The target is translation initiation factor IF-3 from a bacterium of the Patescibacteria group, a protein that helps the ribosome begin protein synthesis.

Target sequence: MRNVYRRPPVHRKFYQLNQRIEASELRVIDAQNKQVGVMSRQEALQLGYDKQMDLVLIAATAKPPVAKLIDFSKFLYQEAKKEKAARKGIKKSVTKDIQISLFIGKADLERLINKGKEFLHEGNQLRVNLMLRGREMGKKPMALALVTRVLGQLGDINIVKEPRVEGRVIRAVVAKKKGTIKPVEPIKSVEIS

The site combines a loop-rich stretch near the target's N-terminus with a helix bearing aromatic and charged side chains. The binder is a 63-residue miniprotein of three helices.

Starting binder: SEEAEEMTRRFFNALDDIYYDFSDEELEELFERFADTMRNSFGYSEEELEELYERFEEFMRRR

Co-folded model of the target and the binder:
């Protein structure tokens, strides 16, 4: 069989429409989610016909089930827009690493700090690691000071795990400070125009 | 069916109006949702679904 129409879905929803709705009684809402009323299936279908709109089952497990009067293509568009907005508001957060050495050069350190800032801007946690090698094992206070100084150059951050020695590694975990600029829900008036 | 054909016509007309709001991936997801609805609510055969995919691929090539 051809693979073109057998793509694995990422998010799958399908809908019961119009005559395919089997419930005998429905709570009907309009395109703006305002309740129209509780009515029989036939009354709801007639209402959709009179308004030249589709009857879309949106809550099959509700009592009575809820159906929406809306053009189905517009409904699909609205659902996709809501899902797109929700994805932007719920970014996957992972922990990203940067590795520094005790005697790292100024240019290399600046590059890694900028990379760390970029990771934080993307909504990730940042783990700063400093591996001590050979004779450096005797320089743990210096290593801690360096890691602490690096954290001070990352801008507004919350310290998730304080800098500490973990064997031969000095490690800290930070995240971007939240609440400084919080994403708000999309302004629907711009989308409606 | 007549209902299914009208639904399909409206879907593709709407795509012409909205495609600029979505990435290729988002448009593909939107189409997959429509196609799944046609299979499950209107009983579209694999052949009918393949026709829908061909129309969608043509739409994507034109943009």
């Amino acid at each position: 069989m051809r693979n073109v129409y057998r793509r694995p879905p990422v998010h799958r929803k399908f809908y019961q429409l119009n005559q395919r709705i089997e419930a005998s009684e429905l709570r009907v809402i309009d395109a703006q989610n305002k309740q129209v009323g509780v009515m029989s299936r036939q009354e709801a279908l007639q209402l959709g016909y009179d308004k030249q709109m589709d009857l879309v089952l949106i809550a099959a497990t509700a009592k009575p089930p809820v159906a929406k009067l809306i053009d189905f293509s517009k409904f699909l568009y609205q659902e996709a827009k809501k899902e797109k907005a929700a994805r932007k508001g719920i970014k996957k957060s992972v922990t990203k690493d940067i590795q520094i050495s005790l005697f790292i050069g100024k240019a290399d350190l600046e590059r890694l700090i900028n990379k760390g800032k970029e990771f934080l801007h993307e909504g990730n946690q940042l783990r700063v690691n400093l591996m001590l090698r050979g004779r450096e094992m005797g320089k743990k206070p210096m290593a801690l000071a360096l890691v602490t100084r690096v954290l001070g150059q990352l801008g507004d951050i919350n310290i998730v795990k304080e800098p500490r020695v973990e064997g031969r590694v000095i490690r800290a975990v930070v995240a971007k400070k939240k609440g400084t600029i919080k994403p708000v829900e999309p302004i629907k008036s711009v989308e409606i125009s | 069916s007549e209902e299914a054909e009208e639904m399909t016509r409206r879907f593709f007309n709407a795509l012409d109006d909205i495609y600029y709001d979505f990435s290729d991936e988002e448009l593909e997801e939107l189409f997959e949702r429509f196609a799944d609805t046609m299979r499950n609510s209107f009983g579209y055969s694999e052949e009918e679904l393949e026709e829908l995919y061909e129309r969608f691929e043509e739409f994507m090539r034109r943009r």

All structures and binding effects here come from prediction, not from experiment. Each step edits the incumbent, the best design so far, and is compared with it.

## Step 1: R10N and R33F

The binder's Arg10, in helix 1, forms salt bridges with the target's Asp54 and Asp71. Its Arg33, in helix 2, lies against target Lys13 and pairs with Glu83. Replacing them with asparagine and phenylalanine gives a predicted loss. The variant cannot be placed reliably on the target. Lost charge pairing is a plausible cause, but neither edit can be singled out.

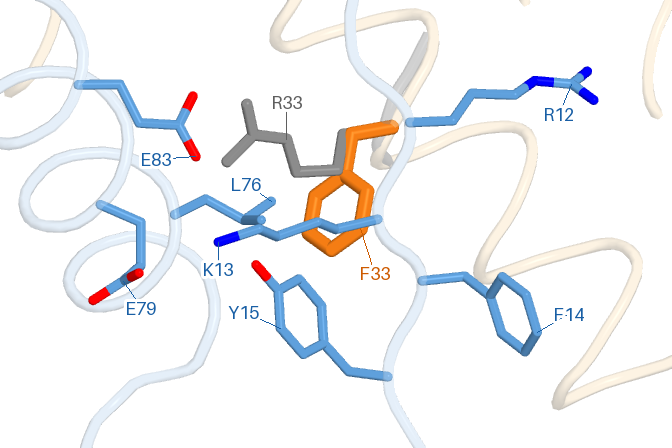
R33F near target Lys13, Tyr15 and Glu83, with the old side chain gray, the new one orange and target residues blue. Each close-up shows one of several predicted models, with close polar atoms joined by dashes; a bond that most other predictions lack is treated as absent in the text.

## Step 2: S41N

Ser41, in the binder's helix 2, hydrogen-bonds to the backbone of target Tyr15 and touches Arg20. With asparagine here, predicted affinity rises sharply. Asn41 bonds to the backbone of both Tyr15 and Leu17 and rests against Gln16, Leu17 and Arg20. As the pose shifts, binder Glu26 also settles against target Arg87. An amide can donate and accept hydrogen bonds at once, which probably suits the loop's exposed backbone. This variant becomes the incumbent.

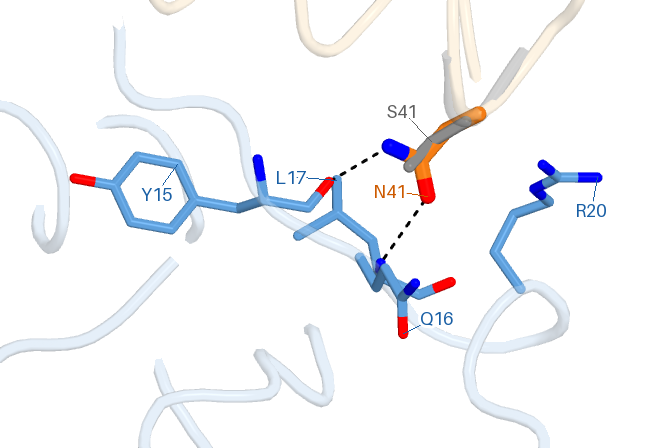
S41N beside target Tyr15, Gln16, Leu17 and Arg20.

## Step 3: Y20D

The binder's Tyr20, in helix 1, has no lasting contact with the target. Aspartate leaves predicted affinity about level. It makes no steady contact either, and although neighboring binder Tyr19 reaches target Ser73 and Tyr77 in a shifted pose, the incumbent stays.

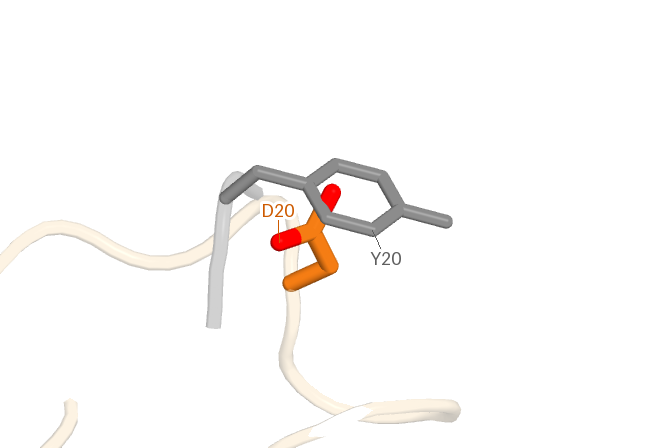
Y20D, with no target residue near enough to draw.

## Step 4: R10M

This edit changes only the binder's Arg10, the partner of target Asp54 and Asp71. Methionine is strongly disfavored by the calculation. Met10 merely grazes target Asp71 and Ser73, and the pose moves. Methionine is long and flexible but uncharged, so the result suggests that this acidic patch needs a positive partner.

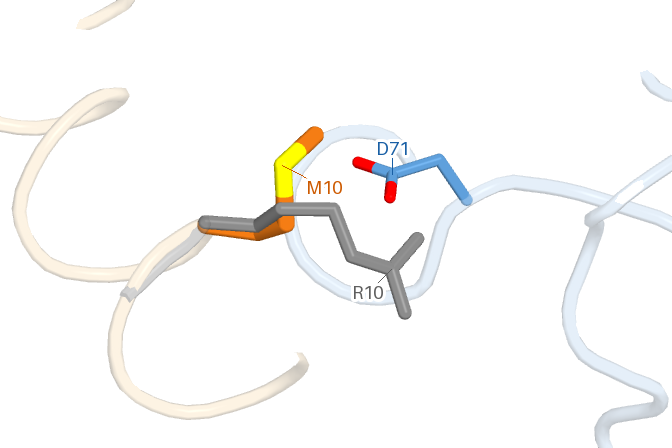
R10M next to target Asp71.

## Step 5: R61K

Arg61, near the end of the binder's helix 3, makes no steady target contact. The calculation is essentially indifferent to lysine. Lys61 keeps the charge and also stays clear of the interface, which likely explains why. The edit is not kept.

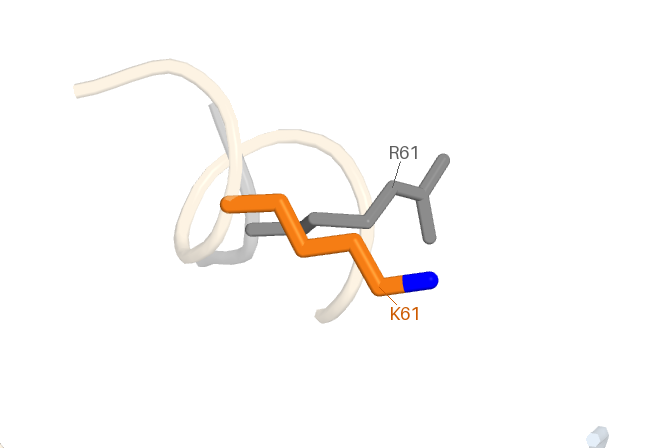
R61K, with no target residue within drawing range.

## Step 6: N41M

The binder's Asn41 holds the backbone of target Tyr15 and Leu17. Methionine in its place is predicted to destabilize the complex severely. Met41 still touches Leu17 and Arg20, but the backbone hydrogen bonds vanish, and binder Met7 loses its contact with Leu17. Nonpolar contact apparently cannot replace those bonds.

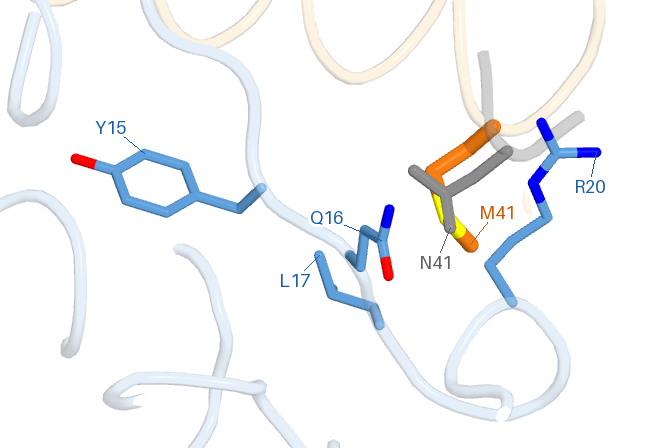
N41M among target Tyr15, Gln16, Leu17 and Arg20.

## Step 7: T37N

Thr37, in the binder's helix 2, bonds to the backbone of target Tyr15 and nestles among Tyr15, Leu17 and Phe72. Predicted affinity falls with asparagine. Asn37 keeps the hydrogen bond and the Phe72 contact but loses the other packing, while binder Phe11 parts from target Leu76. A larger, more polar group may fit poorly in this hydrophobic corner.

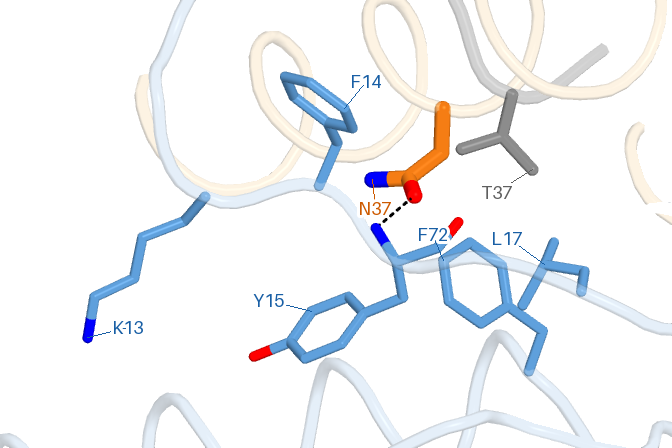
T37N near target Tyr15, Leu17 and Phe72.

## Step 8: N41V

Valine now replaces the binder's Asn41, which bonds to the target loop at Tyr15 and Leu17. The result is a large predicted loss, and no dependable binding arrangement emerges. Valine is close to asparagine in size but, like methionine, has no polar group for the backbone, which again points to hydrogen bonding as this position's job.

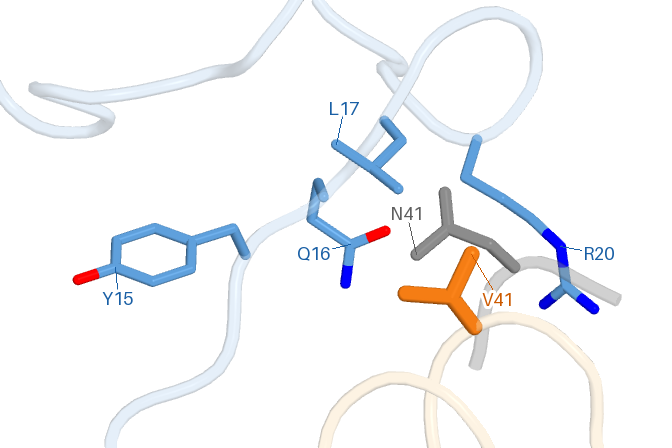
N41V with target Tyr15, Gln16, Leu17 and Arg20.

## Step 9: E32D

Glu32, in the binder's helix 2, forms a salt bridge with target Arg12. Shortening it to aspartate makes little difference to predicted binding. Asp32 pairs with target Arg7 instead, so this arginine-rich loop seems able to accommodate either acid. The incumbent is retained.

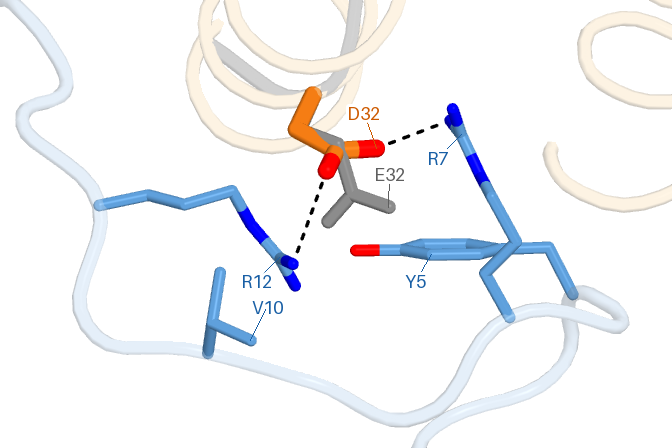
E32D near target Arg7 and Arg12.

## Step 10: E26M

The binder's Glu26, in helix 2, lies along target Lys84 and Arg87 and forms salt bridges with them. Methionine is predicted to impair binding. Met26 touches Ala80 and Lys84 but cannot pair with a charge. Binder Tyr19 gains contacts with target Ser73 and Tyr77, yet these apparently do not make up for the lost electrostatic attraction.

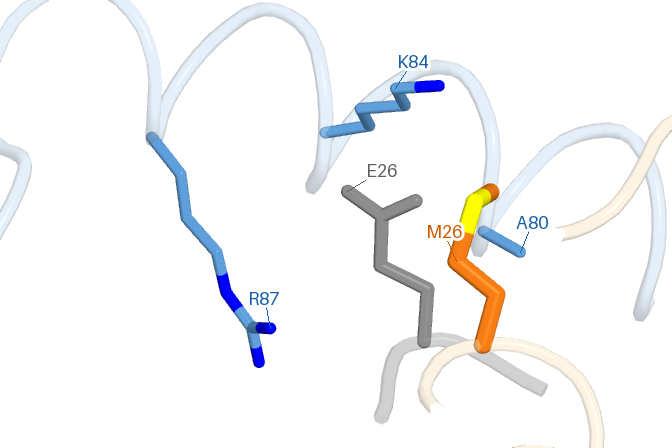
E26M facing target Ala80, Lys84 and Arg87.

## Step 11: N40Y

Asn40, in the binder's helix 2, touches target Phe14, and its backbone hydrogen-bonds to Arg20. Tyrosine is predicted to improve binding. Tyr40 spreads across Phe14, Gln16 and Arg20, and its broad ring probably covers this loop surface better than a small amide can. N40Y joins S41N in the incumbent.

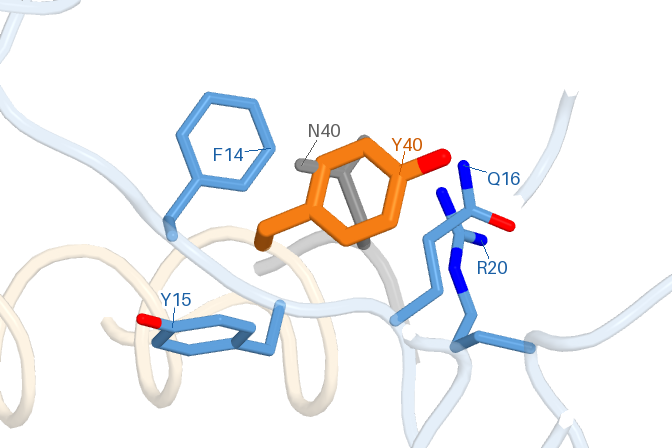
N40Y beside target Phe14, Gln16 and Arg20.

## Step 12: D21E and L30M

The binder's Asp21, at the end of helix 1, only brushes target Lys84, while Leu30 in helix 2 rests on target Leu76. Glutamate and methionine together are favored by the calculation. Glu21 lies against target Tyr77 and hydrogen-bonds to it, whereas Met30 makes just light contact with Leu76 and Ala80. Binder Arg33 also gains contact with target Tyr15. Glutamate's extra reach may explain the gain, but the edits are not tested separately. Both are carried forward.

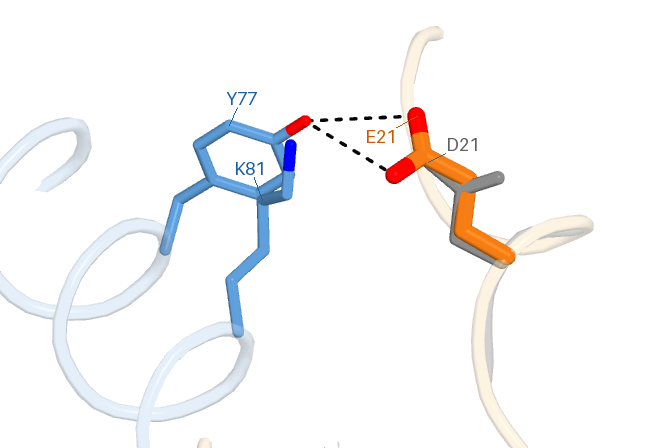
D21E near target Tyr77 and Lys81.

## Step 13: T37A and E57D

Alanine replaces the binder's Thr37, which meets target Tyr15, Leu17 and Phe72. Aspartate replaces Glu57, a helix 3 residue that skims target Arg2. Predicted affinity hardly moves. Ala37 retains only the Phe72 contact, and Asp57 skims target Tyr5. The threonine's hydrogen bond may be dispensable, though the edits could offset each other. Neither is adopted.

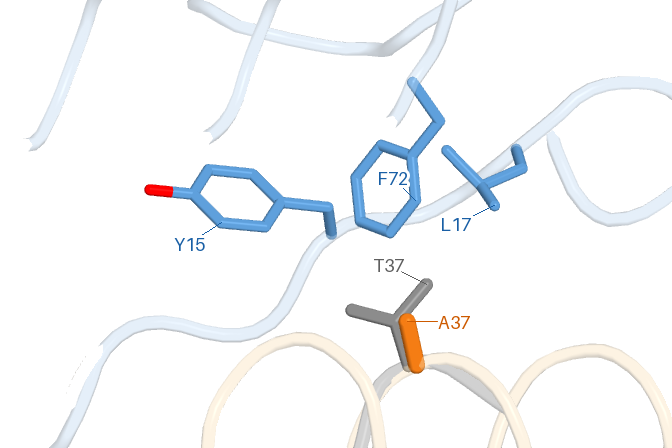
T37A with target Tyr15, Leu17 and Phe72.

## Step 14: M30I and R39E

In the binder's helix 2, Met30 lightly touches target Leu76 and Ala80, and Arg39 sits near the like-charged target Arg12. Isoleucine and glutamate bring no clear predicted gain or loss. Ile30 sits against Ala80 and Glu39 forms a salt bridge with Arg12, while binder Arg33 loses its packing against target Tyr15. Turning repulsion into attraction looks helpful, and the contacts do not settle why the pair changes so little. The incumbent stands.

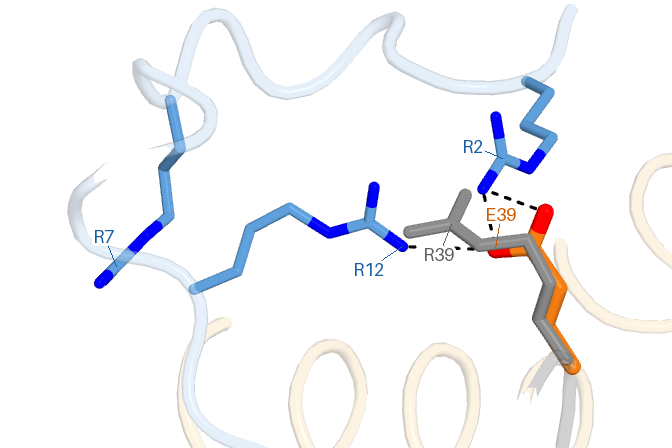
R39E near target Arg2, Arg7 and Arg12.

## Step 15: R33E and E57F

The binder's Arg33 lies against target Lys13 and Tyr15, hydrogen-bonds to Tyr15 and pairs with Glu83. Its Glu57 scarcely reaches target Arg2. Glutamate at 33 and phenylalanine at 57 are together predicted to destabilize the complex. Glu33 still touches Lys13 but loses Tyr15 and faces the like charge of Glu83, while Phe57 finds no steady partner. The charge reversal is the likelier cause, although it is not isolated.

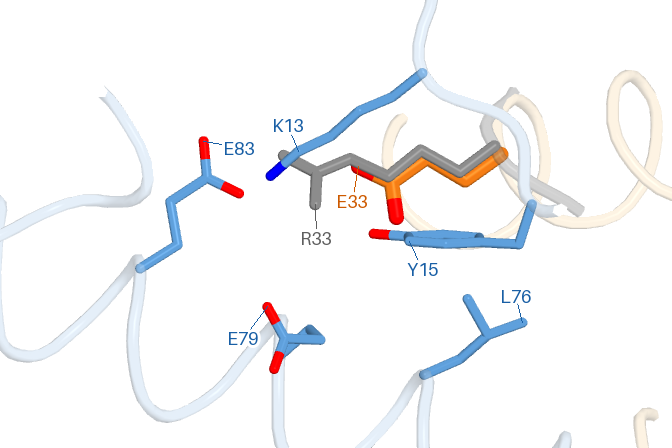
R33E among target Lys13, Tyr15 and Glu83.

## Step 16: R10K and E21Y

Lysine replaces the binder's Arg10, which bridges target Asp54 and Asp71, and tyrosine replaces Glu21, which bonds to target Tyr77. The combination is disfavored by the calculation. Lys10 pairs only with Asp71, and Tyr21 gives up Tyr77 for a hydrogen bond from its backbone to target Lys84. Lysine's compact charged tip may span the acidic patch less well than arginine's broad one, but either edit could be responsible.

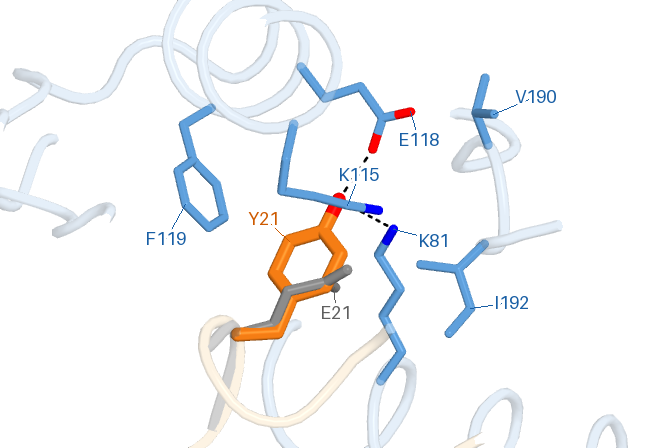
E21Y with target Lys81, Lys115, Glu118 and Phe119.

## Step 17: T37A

This time alanine alone replaces the binder's Thr37, with its contacts to target Tyr15, Leu17 and Phe72. Predicted binding is essentially unchanged, and the incumbent remains. Ala37 touches only Phe72, while binder Tyr40 and Asn41 pick up contacts with target Arg20 and Gln16, respectively. Since asparagine keeps the Tyr15 bond yet fares worse, a compact fit seems to matter more here than that bond.

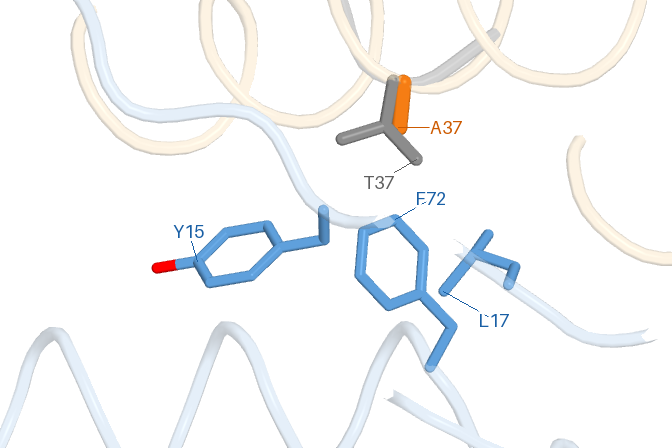
T37A beside target Tyr15, Leu17 and Phe72.

## The resulting design

The best design comes from step 12 and carries D21E, L30M, N40Y and S41N. It shows a large predicted gain over the start, and its interface is modelled with confidence.

Final binder: SEEAEEMTRRFFNALDDIYYEFSDEELEEMFERFADTMRYNFGYSEEELEELYERFEEFMRRR

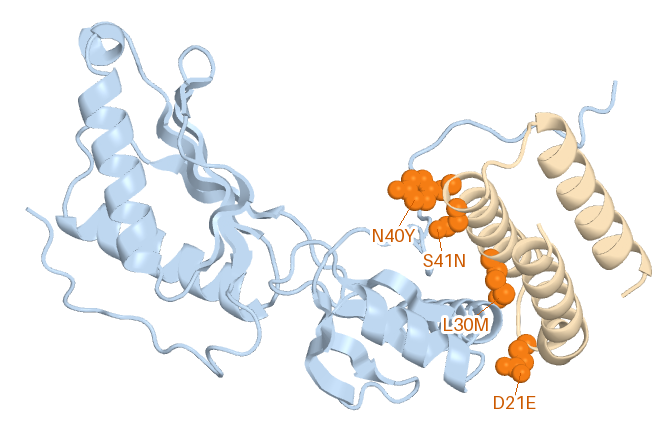
The final complex, with the target pale blue, the binder pale orange and the changed side chains as orange spheres.

## What this target wants

Along the target's loop from Phe14 to Arg20, the predictions favor asparagine at binder position 41 to hydrogen-bond the backbone, tyrosine at 40 to cover the neighboring side chains, and a compact threonine or alanine at 37. They disfavor methionine or valine at 41 and asparagine at 37.

They also favor matched charges: binder Arg10 for target Asp54 and Asp71, and binder Glu26 for target Lys84 and Arg87, with methionine a poor substitute for either. Paired edits give more tentative support to Arg33 opposite target Glu83, and to Glu21, which reaches target Tyr77, combined with Met30.

Binder Met7, Phe11, Ile18, Phe22 and Phe34 supply hydrophobic contact around target Phe72, Leu76 and Tyr77, though no step tests them. Little predicted benefit comes from swapping acids at binder position 32, or from the edits at 20 and 61, which lie outside the interface.